The target is elongation factor P from Acidobacteriota, possibly a single domain of it: MSCRPASFLYNDAHGFHFMDEKSYDQATFSEDAVDADRGYLKEGGSLQVLKYNGNPVSLQLPQYVELAVVSADLGLRGDTAAGVATKQATLETGLSVRVPLFIKEGELVRVNTQTGEVAGRA

The starting binder is a nanobody: QVQLQESGGGLVQAGGSLRLSCAASGSSVSTNYVTWYRQAPGKQREWVATMKIDGSTDYASSVEGRFTLSRDNAKNTVYLQMNSLKPEDTAVYYCNLYTERGDYWGQGTQVTVSS

Predicted complex (target, then binder):
Amino acid sequence: MSCRPASFLYNDAHGFHFMDEKSYDQATFSEDAVDADRGYLKEGGSLQVLKYNGNPVSLQLPQYVELAVVSADLGLRGDTAAGVATKQATLETGLSVRVPLFIKEGELVRVNTQTGEVAGRA
Amino acid sequence: QVQLQESGGGLVQAGGSLRLSCAASGSSVSTNYVTWYRQAPGKQREWVATMKIDGSTDYASSVEGRFTLSRDNAKNTVYLQMNSLKPEDTAVYYCNLYTERGDYWGQGTQVTVSS
């Protein structure tokens, strides 16, 4: 079992394509294989590809990724009973998250890939 | 009006502990995100840990399990407890308060971990 640093290239009808950062060998994963991870895969983003006997078997996401906000809801006051105000936002990968009201489109946020929660601005 | 003061840095031997404080005035640590960053000489500033408004915390993988955030709302202060310190933790540690009015930074506190 080896862990290889790789970059996400793109997805197409054939699957999700990754490139080893040193060898430039490519690996392709099916949509089913990346389903839960898709929201964290940004073009050019770094991660690890786990290999067994030279064959790609799984992805290992970094614990945090930085993703840009591409749309955000209106900053409605009083979104929570505790007075903590958050709003829905969509990130460049299509991931839907809650962010503080002052986060705007174009800002880069740090996302915990294990919880799906925003850890703040990058 | 918003001011942050970091304290608690110093020289410590590897394996030792320090507790950093970030005391805020002019804005509240309980209604804003408080983040610690660090910067070693010749390196880019790196994210260390974040205390979110609800009190939940996130940590960089290099410090998880060794560093712990806590918050004292009555003193308007966030603490970073740093245990099992390594020479690689040597840096100036900065506190950042992220608010709807903008970002605010302290002046930093030096942490030096000797081997």

The site combines target strands bearing Y64, V84, P100 and N112 with loops bearing F102, I103 and the stretch from E117 to A122. Numbering is sequential along each chain and follows no antibody scheme. All structures and binding outcomes here are computed rather than measured. Each round makes its substitutions in the incumbent, the best design so far.

Following D58F in CDR2, the nanobody is predicted to bind more weakly. Neither version can be placed reliably on the target, so contacts offer no explanation. The starting design remains the incumbent.

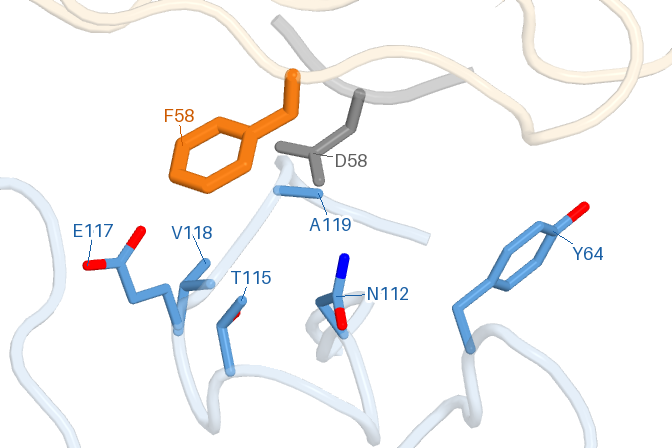
D58F, with the old side chain gray, the new one orange, and target residues including Y64, N112 and A119 blue. In every panel, a dashed line is a polar contact in that particular model; some don't hold up in repeat predictions, and the text doesn't count them.

T31K/Y98W, applied to the starting design, yields a far tighter predicted binder and becomes the incumbent. A definite pose emerges, with W98 in CDR3 lying against target F102, I103, E107, V109, G120 and R121, while K31 in CDR1 finds no consistent partner. The broad indole plausibly anchors this partly hydrophobic patch, though the round cannot separate the two substitutions.

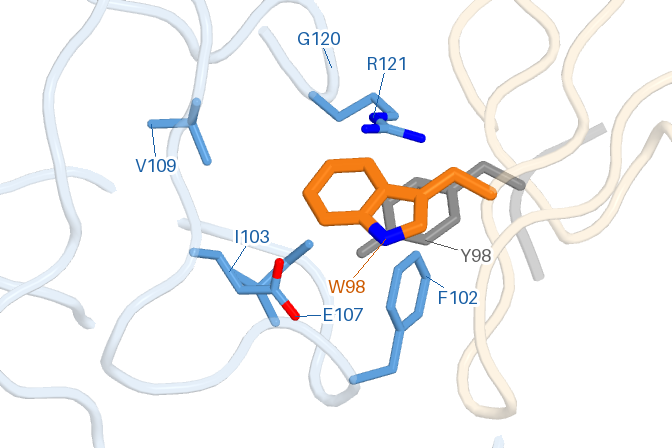
Y98W among target F102, I103, E107, V109, G120 and R121.

Next under evaluation is Y33R in CDR1, and the modelled result is a far looser binder than the incumbent. The tyrosine rests on target P100, A119 and G120, whereas the arginine variant has no dependable placement. A flexible, charged chain probably suits this nonpolar surface poorly.

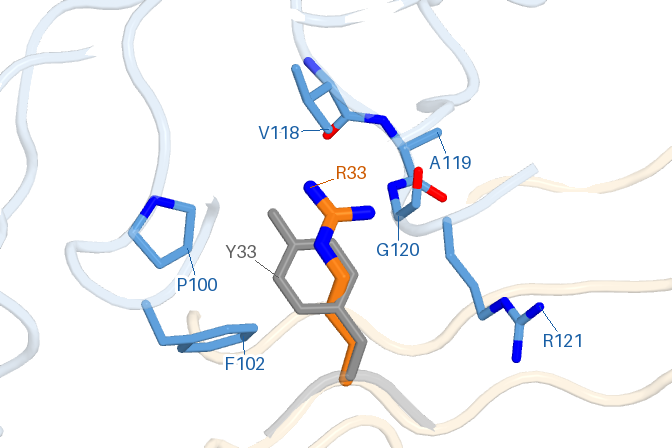
Y33R laid onto the earlier pose, beside target P100, A119 and G120.

According to the prediction, N96Q in CDR3 makes the binder much worse at holding the target. The asparagine has no lasting target contact, yet lengthening it by a methylene leaves the pose unresolved. The contacts do not explain this loss.

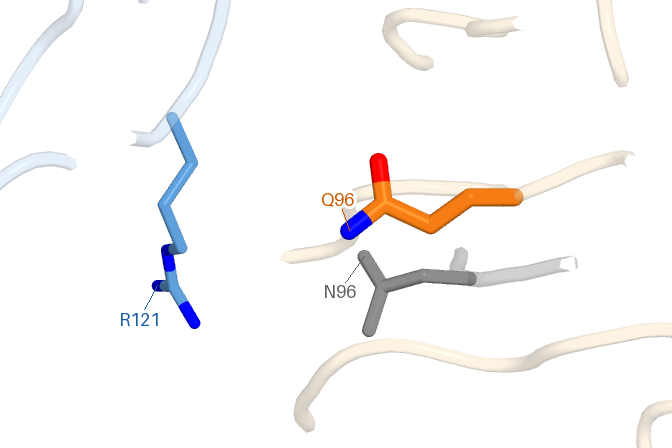
N96Q shown with target R121.

Consider D58Y, which is expected to worsen binding sharply. In the incumbent, the aspartate hydrogen-bonds to target Y64 and N112 and sits against Y64 and A119. With tyrosine, no clear pose survives, perhaps because a bulky ring cannot reproduce the short carboxylate's bonding geometry.

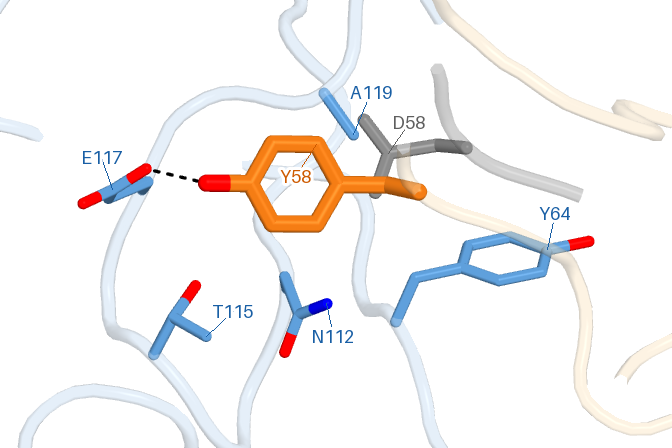
D58Y beside target Y64, N112 and A119.

The K52V/D58S variant is assessed next, and its computed binding is far weaker than the incumbent's. It removes both the lysine's salt bridge to target E117 and the carboxylate that bonds to target Y64 and N112, and its placement becomes uncertain. Either loss could be responsible.

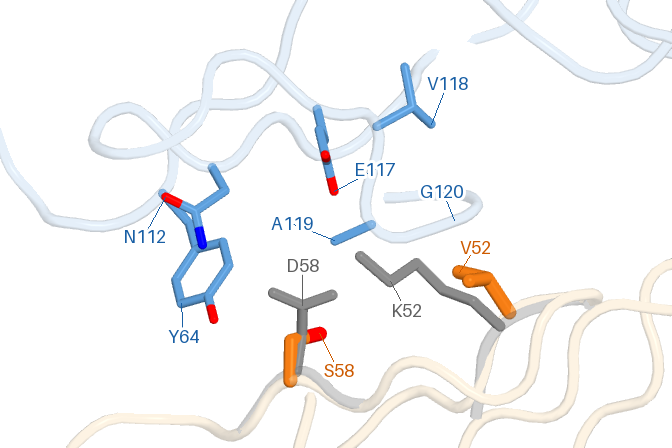
K52V/D58S laid onto the earlier pose, with target Y64, N112 and E117.

Following Y33I/D58R, the nanobody is predicted to bind far more weakly. The ring covering target P100 is gone, a long cation replaces the aspartate facing target Y64 and N112, and no trustworthy pose remains. The damage cannot be apportioned from this pair alone.

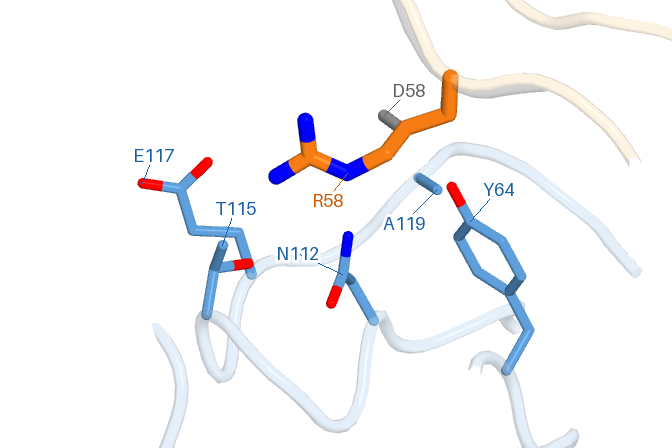
D58R laid onto the earlier pose, near target Y64, N112 and A119.

T99S, applied to CDR3, yields a tighter modelled binder and joins T31K/Y98W in the incumbent. Threonine and serine both only graze target F102, so the contacts leave the gain unexplained. Dropping the methyl group might let the loop settle more comfortably.

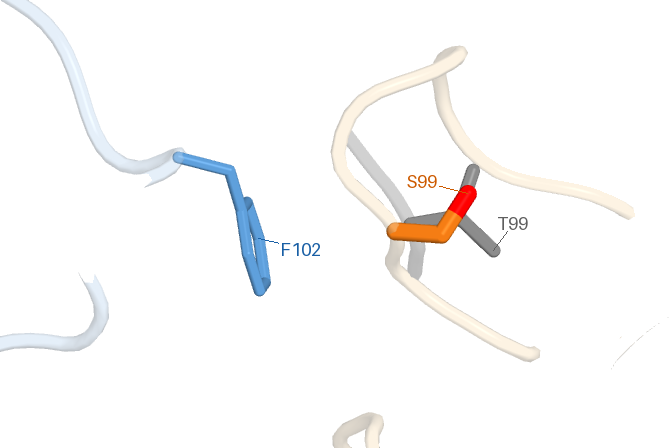
T99S next to target F102.

Now Y33F is evaluated, and the result is a looser predicted binder than the incumbent. Tyrosine here touches target P100 and G120; phenylalanine keeps both and adds A119. Elsewhere, however, binder I53 loses target P100 and binder W98 loses target E107. The hydroxyl may help seat the wider interface, although it has no modelled hydrogen bond to the target.

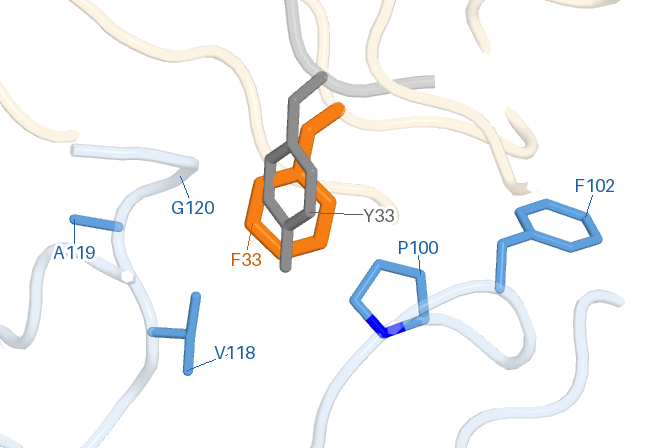
Y33F with target P100, A119 and G120.

According to the prediction, Y33I leaves the binder far less able to hold the target. The tyrosine's fit against target P100 and G120 gives way to an undetermined pose. Since phenylalanine preserves the placement, a flat ring appears to matter beyond hydrophobicity alone.

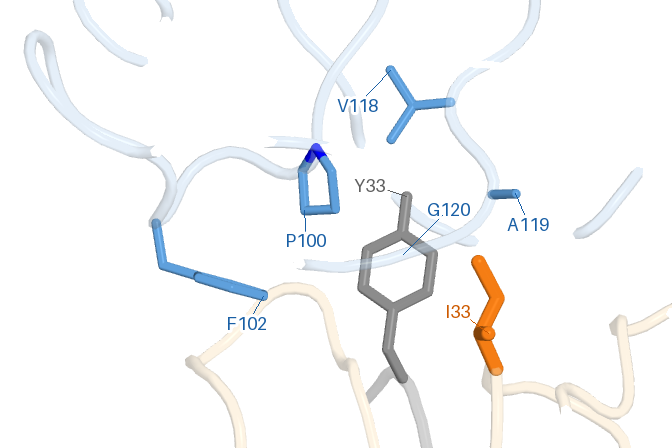
Y33I with target P100, F102 and G120.

Consider D58F on the present incumbent, where it greatly worsens computed binding. Unlike in the opening round, there are contacts to reason from: phenylalanine cannot supply the aspartate's hydrogen bonds to target Y64 and N112, which may be why the variant finds no settled position.

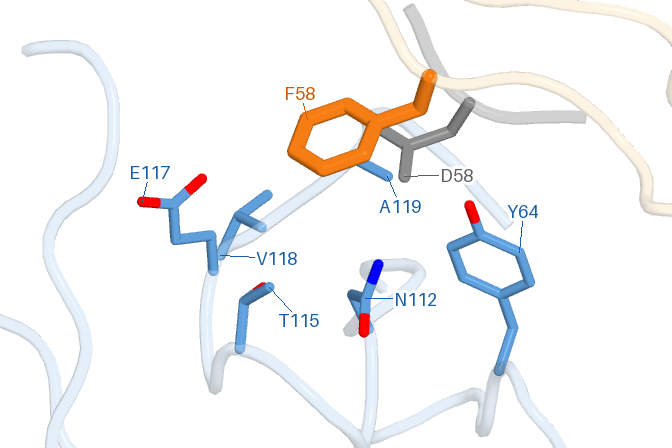
D58F near target Y64, N112 and A119.

The W98I variant comes under assessment, and its predicted binding is weaker than the incumbent's. Isoleucine retains target F102 and R121 and picks up P100, but gives up I103, E107, V109 and G120. Binder Y37 shifts its hydrogen bond from the backbone of target A122 to that of R121, while binder I53 and E100 lose target P100 and F102, respectively. The smaller side chain seems unable to span the patch.

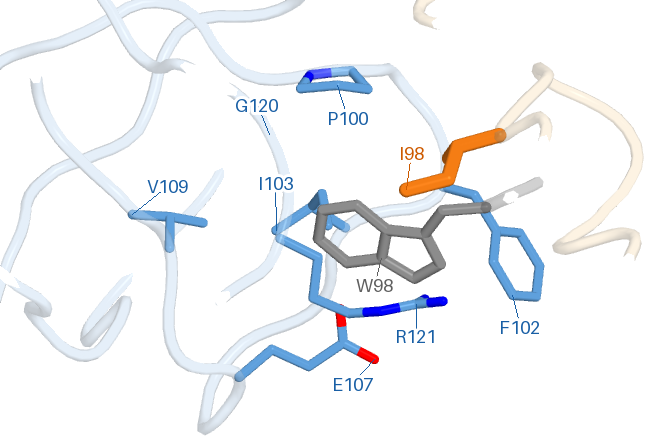
W98I amid target P100, F102, I103, V109 and R121.

Following W98Y, the nanobody is expected to bind far more weakly. Restoring the original tyrosine forfeits the indole's spread from target F102 to R121, along with any reliable pose. This reversal isolates tryptophan's contribution, since binder K31 is still present. Tyrosine fares worse than isoleucine, so aromatic character alone appears insufficient here.

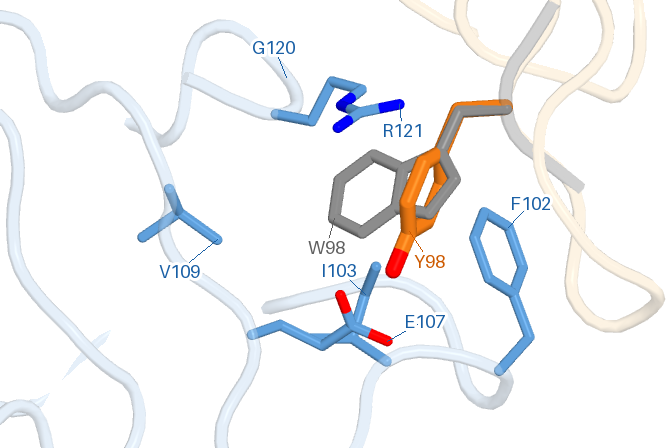
W98Y laid onto the earlier pose, among target F102, I103, V109 and R121.

D58R, applied alone, yields a far looser binder in the model. The aspartate's bonds to target Y64 and N112 are replaced by no definite arrangement. Arginine can form hydrogen bonds too, but its length and opposite charge probably make it a poor stand-in.

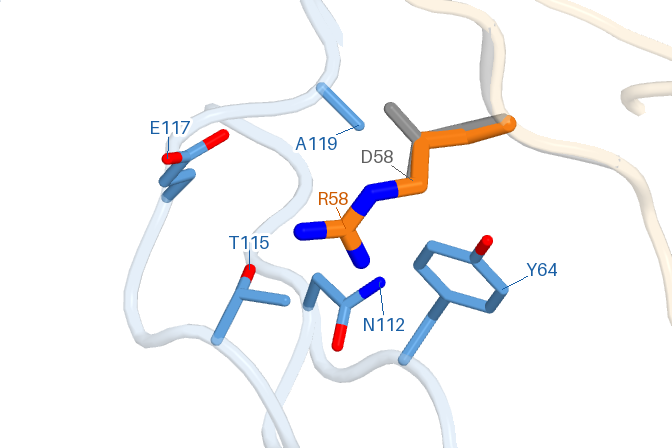
D58R overlaid on the earlier pose, with target Y64, N112 and E117.

The next candidate is D103L in CDR3, predicted to be a much looser binder than the incumbent. The aspartate lies against target R121 and forms a salt bridge with it; with leucine, the complex is poorly defined. Leucine has a similar branched shape but no charge, which suggests that the ion pair matters.

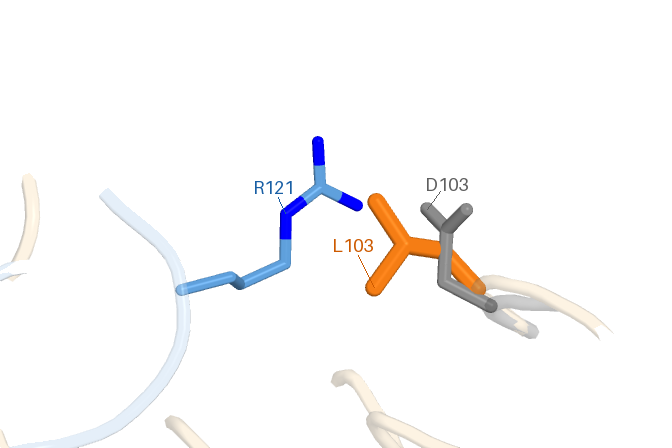
D103L laid onto the earlier pose, beside target R121.

According to the prediction, Y33Q makes the binder far worse at holding the target. With the ring over target P100 and G120 removed, the placement is again uncertain. A polar amide apparently cannot replace that flat packing surface.

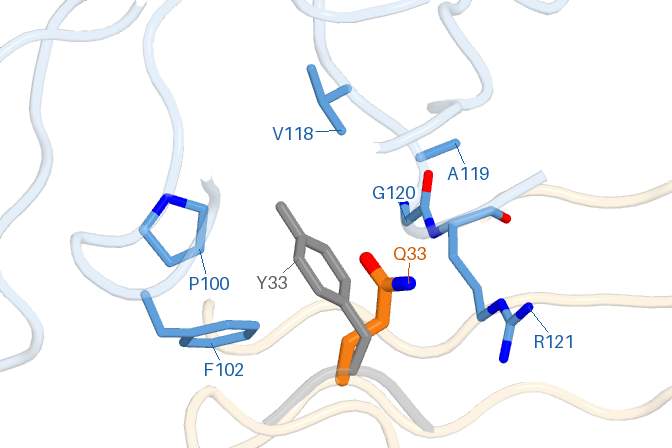
Y33Q overlaid on the earlier pose, near target P100, A119 and G120.

Consider I53Y in CDR2, which improves predicted binding and is carried forward. Isoleucine contacts target V84 and P100, and tyrosine keeps both while reaching T86. Binder K31 now also meets target V84, and binder Y37 gains a hydrogen bond to the backbone of target R121. The larger ring plausibly covers more of the strand surface and adjusts how the nanobody sits.

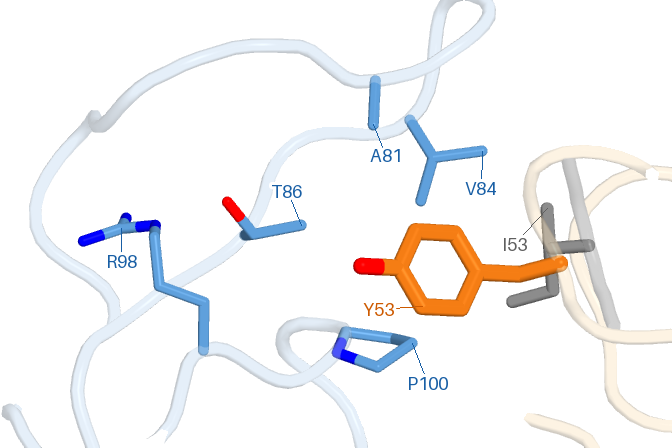
I53Y with target V84, T86 and P100.

The best design overall carries T31K/I53Y/Y98W/T99S, has a confidently modelled interface, and is predicted to bind far better than the start: QVQLQESGGGLVQAGGSLRLSCAASGSSVSKNYVTWYRQAPGKQREWVATMKYDGSTDYASSVEGRFTLSRDNAKNTVYLQMNSLKPEDTAVYYCNLWSERGDYWGQGTQVTVSS

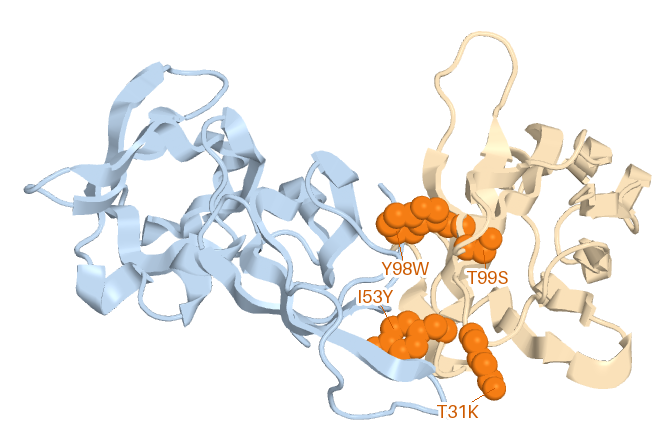
The whole final complex, with the target pale blue, the binder pale orange and the side chains that differ from the start as orange spheres.

Against this target, the predictions favor three aromatic side chains on the binder. Tryptophan at 98 spans the target patch around F102, I103, V109 and R121, where isoleucine and especially tyrosine fall short. Tyrosine at 33 covers target P100 and G120, with phenylalanine a step down and arginine, isoleucine and glutamine far behind. Tyrosine at 53 extends the interface across target V84 and T86.

Around these rings, the predictions favor keeping binder D58 for its hydrogen bonds to target Y64 and N112, and binder D103 for its salt bridge to target R121. Binder K52 pairs with target E117, although neither it nor binder K31 is tested alone. In CDR3, serine is preferred to threonine at 99 and asparagine to glutamine at 96, for reasons the contacts do not reveal. The changes to avoid are shrinking the side chain at 98, removing the ring at 33, placing an aromatic or arginine at 58, and trading the charge at 103 for a hydrophobe.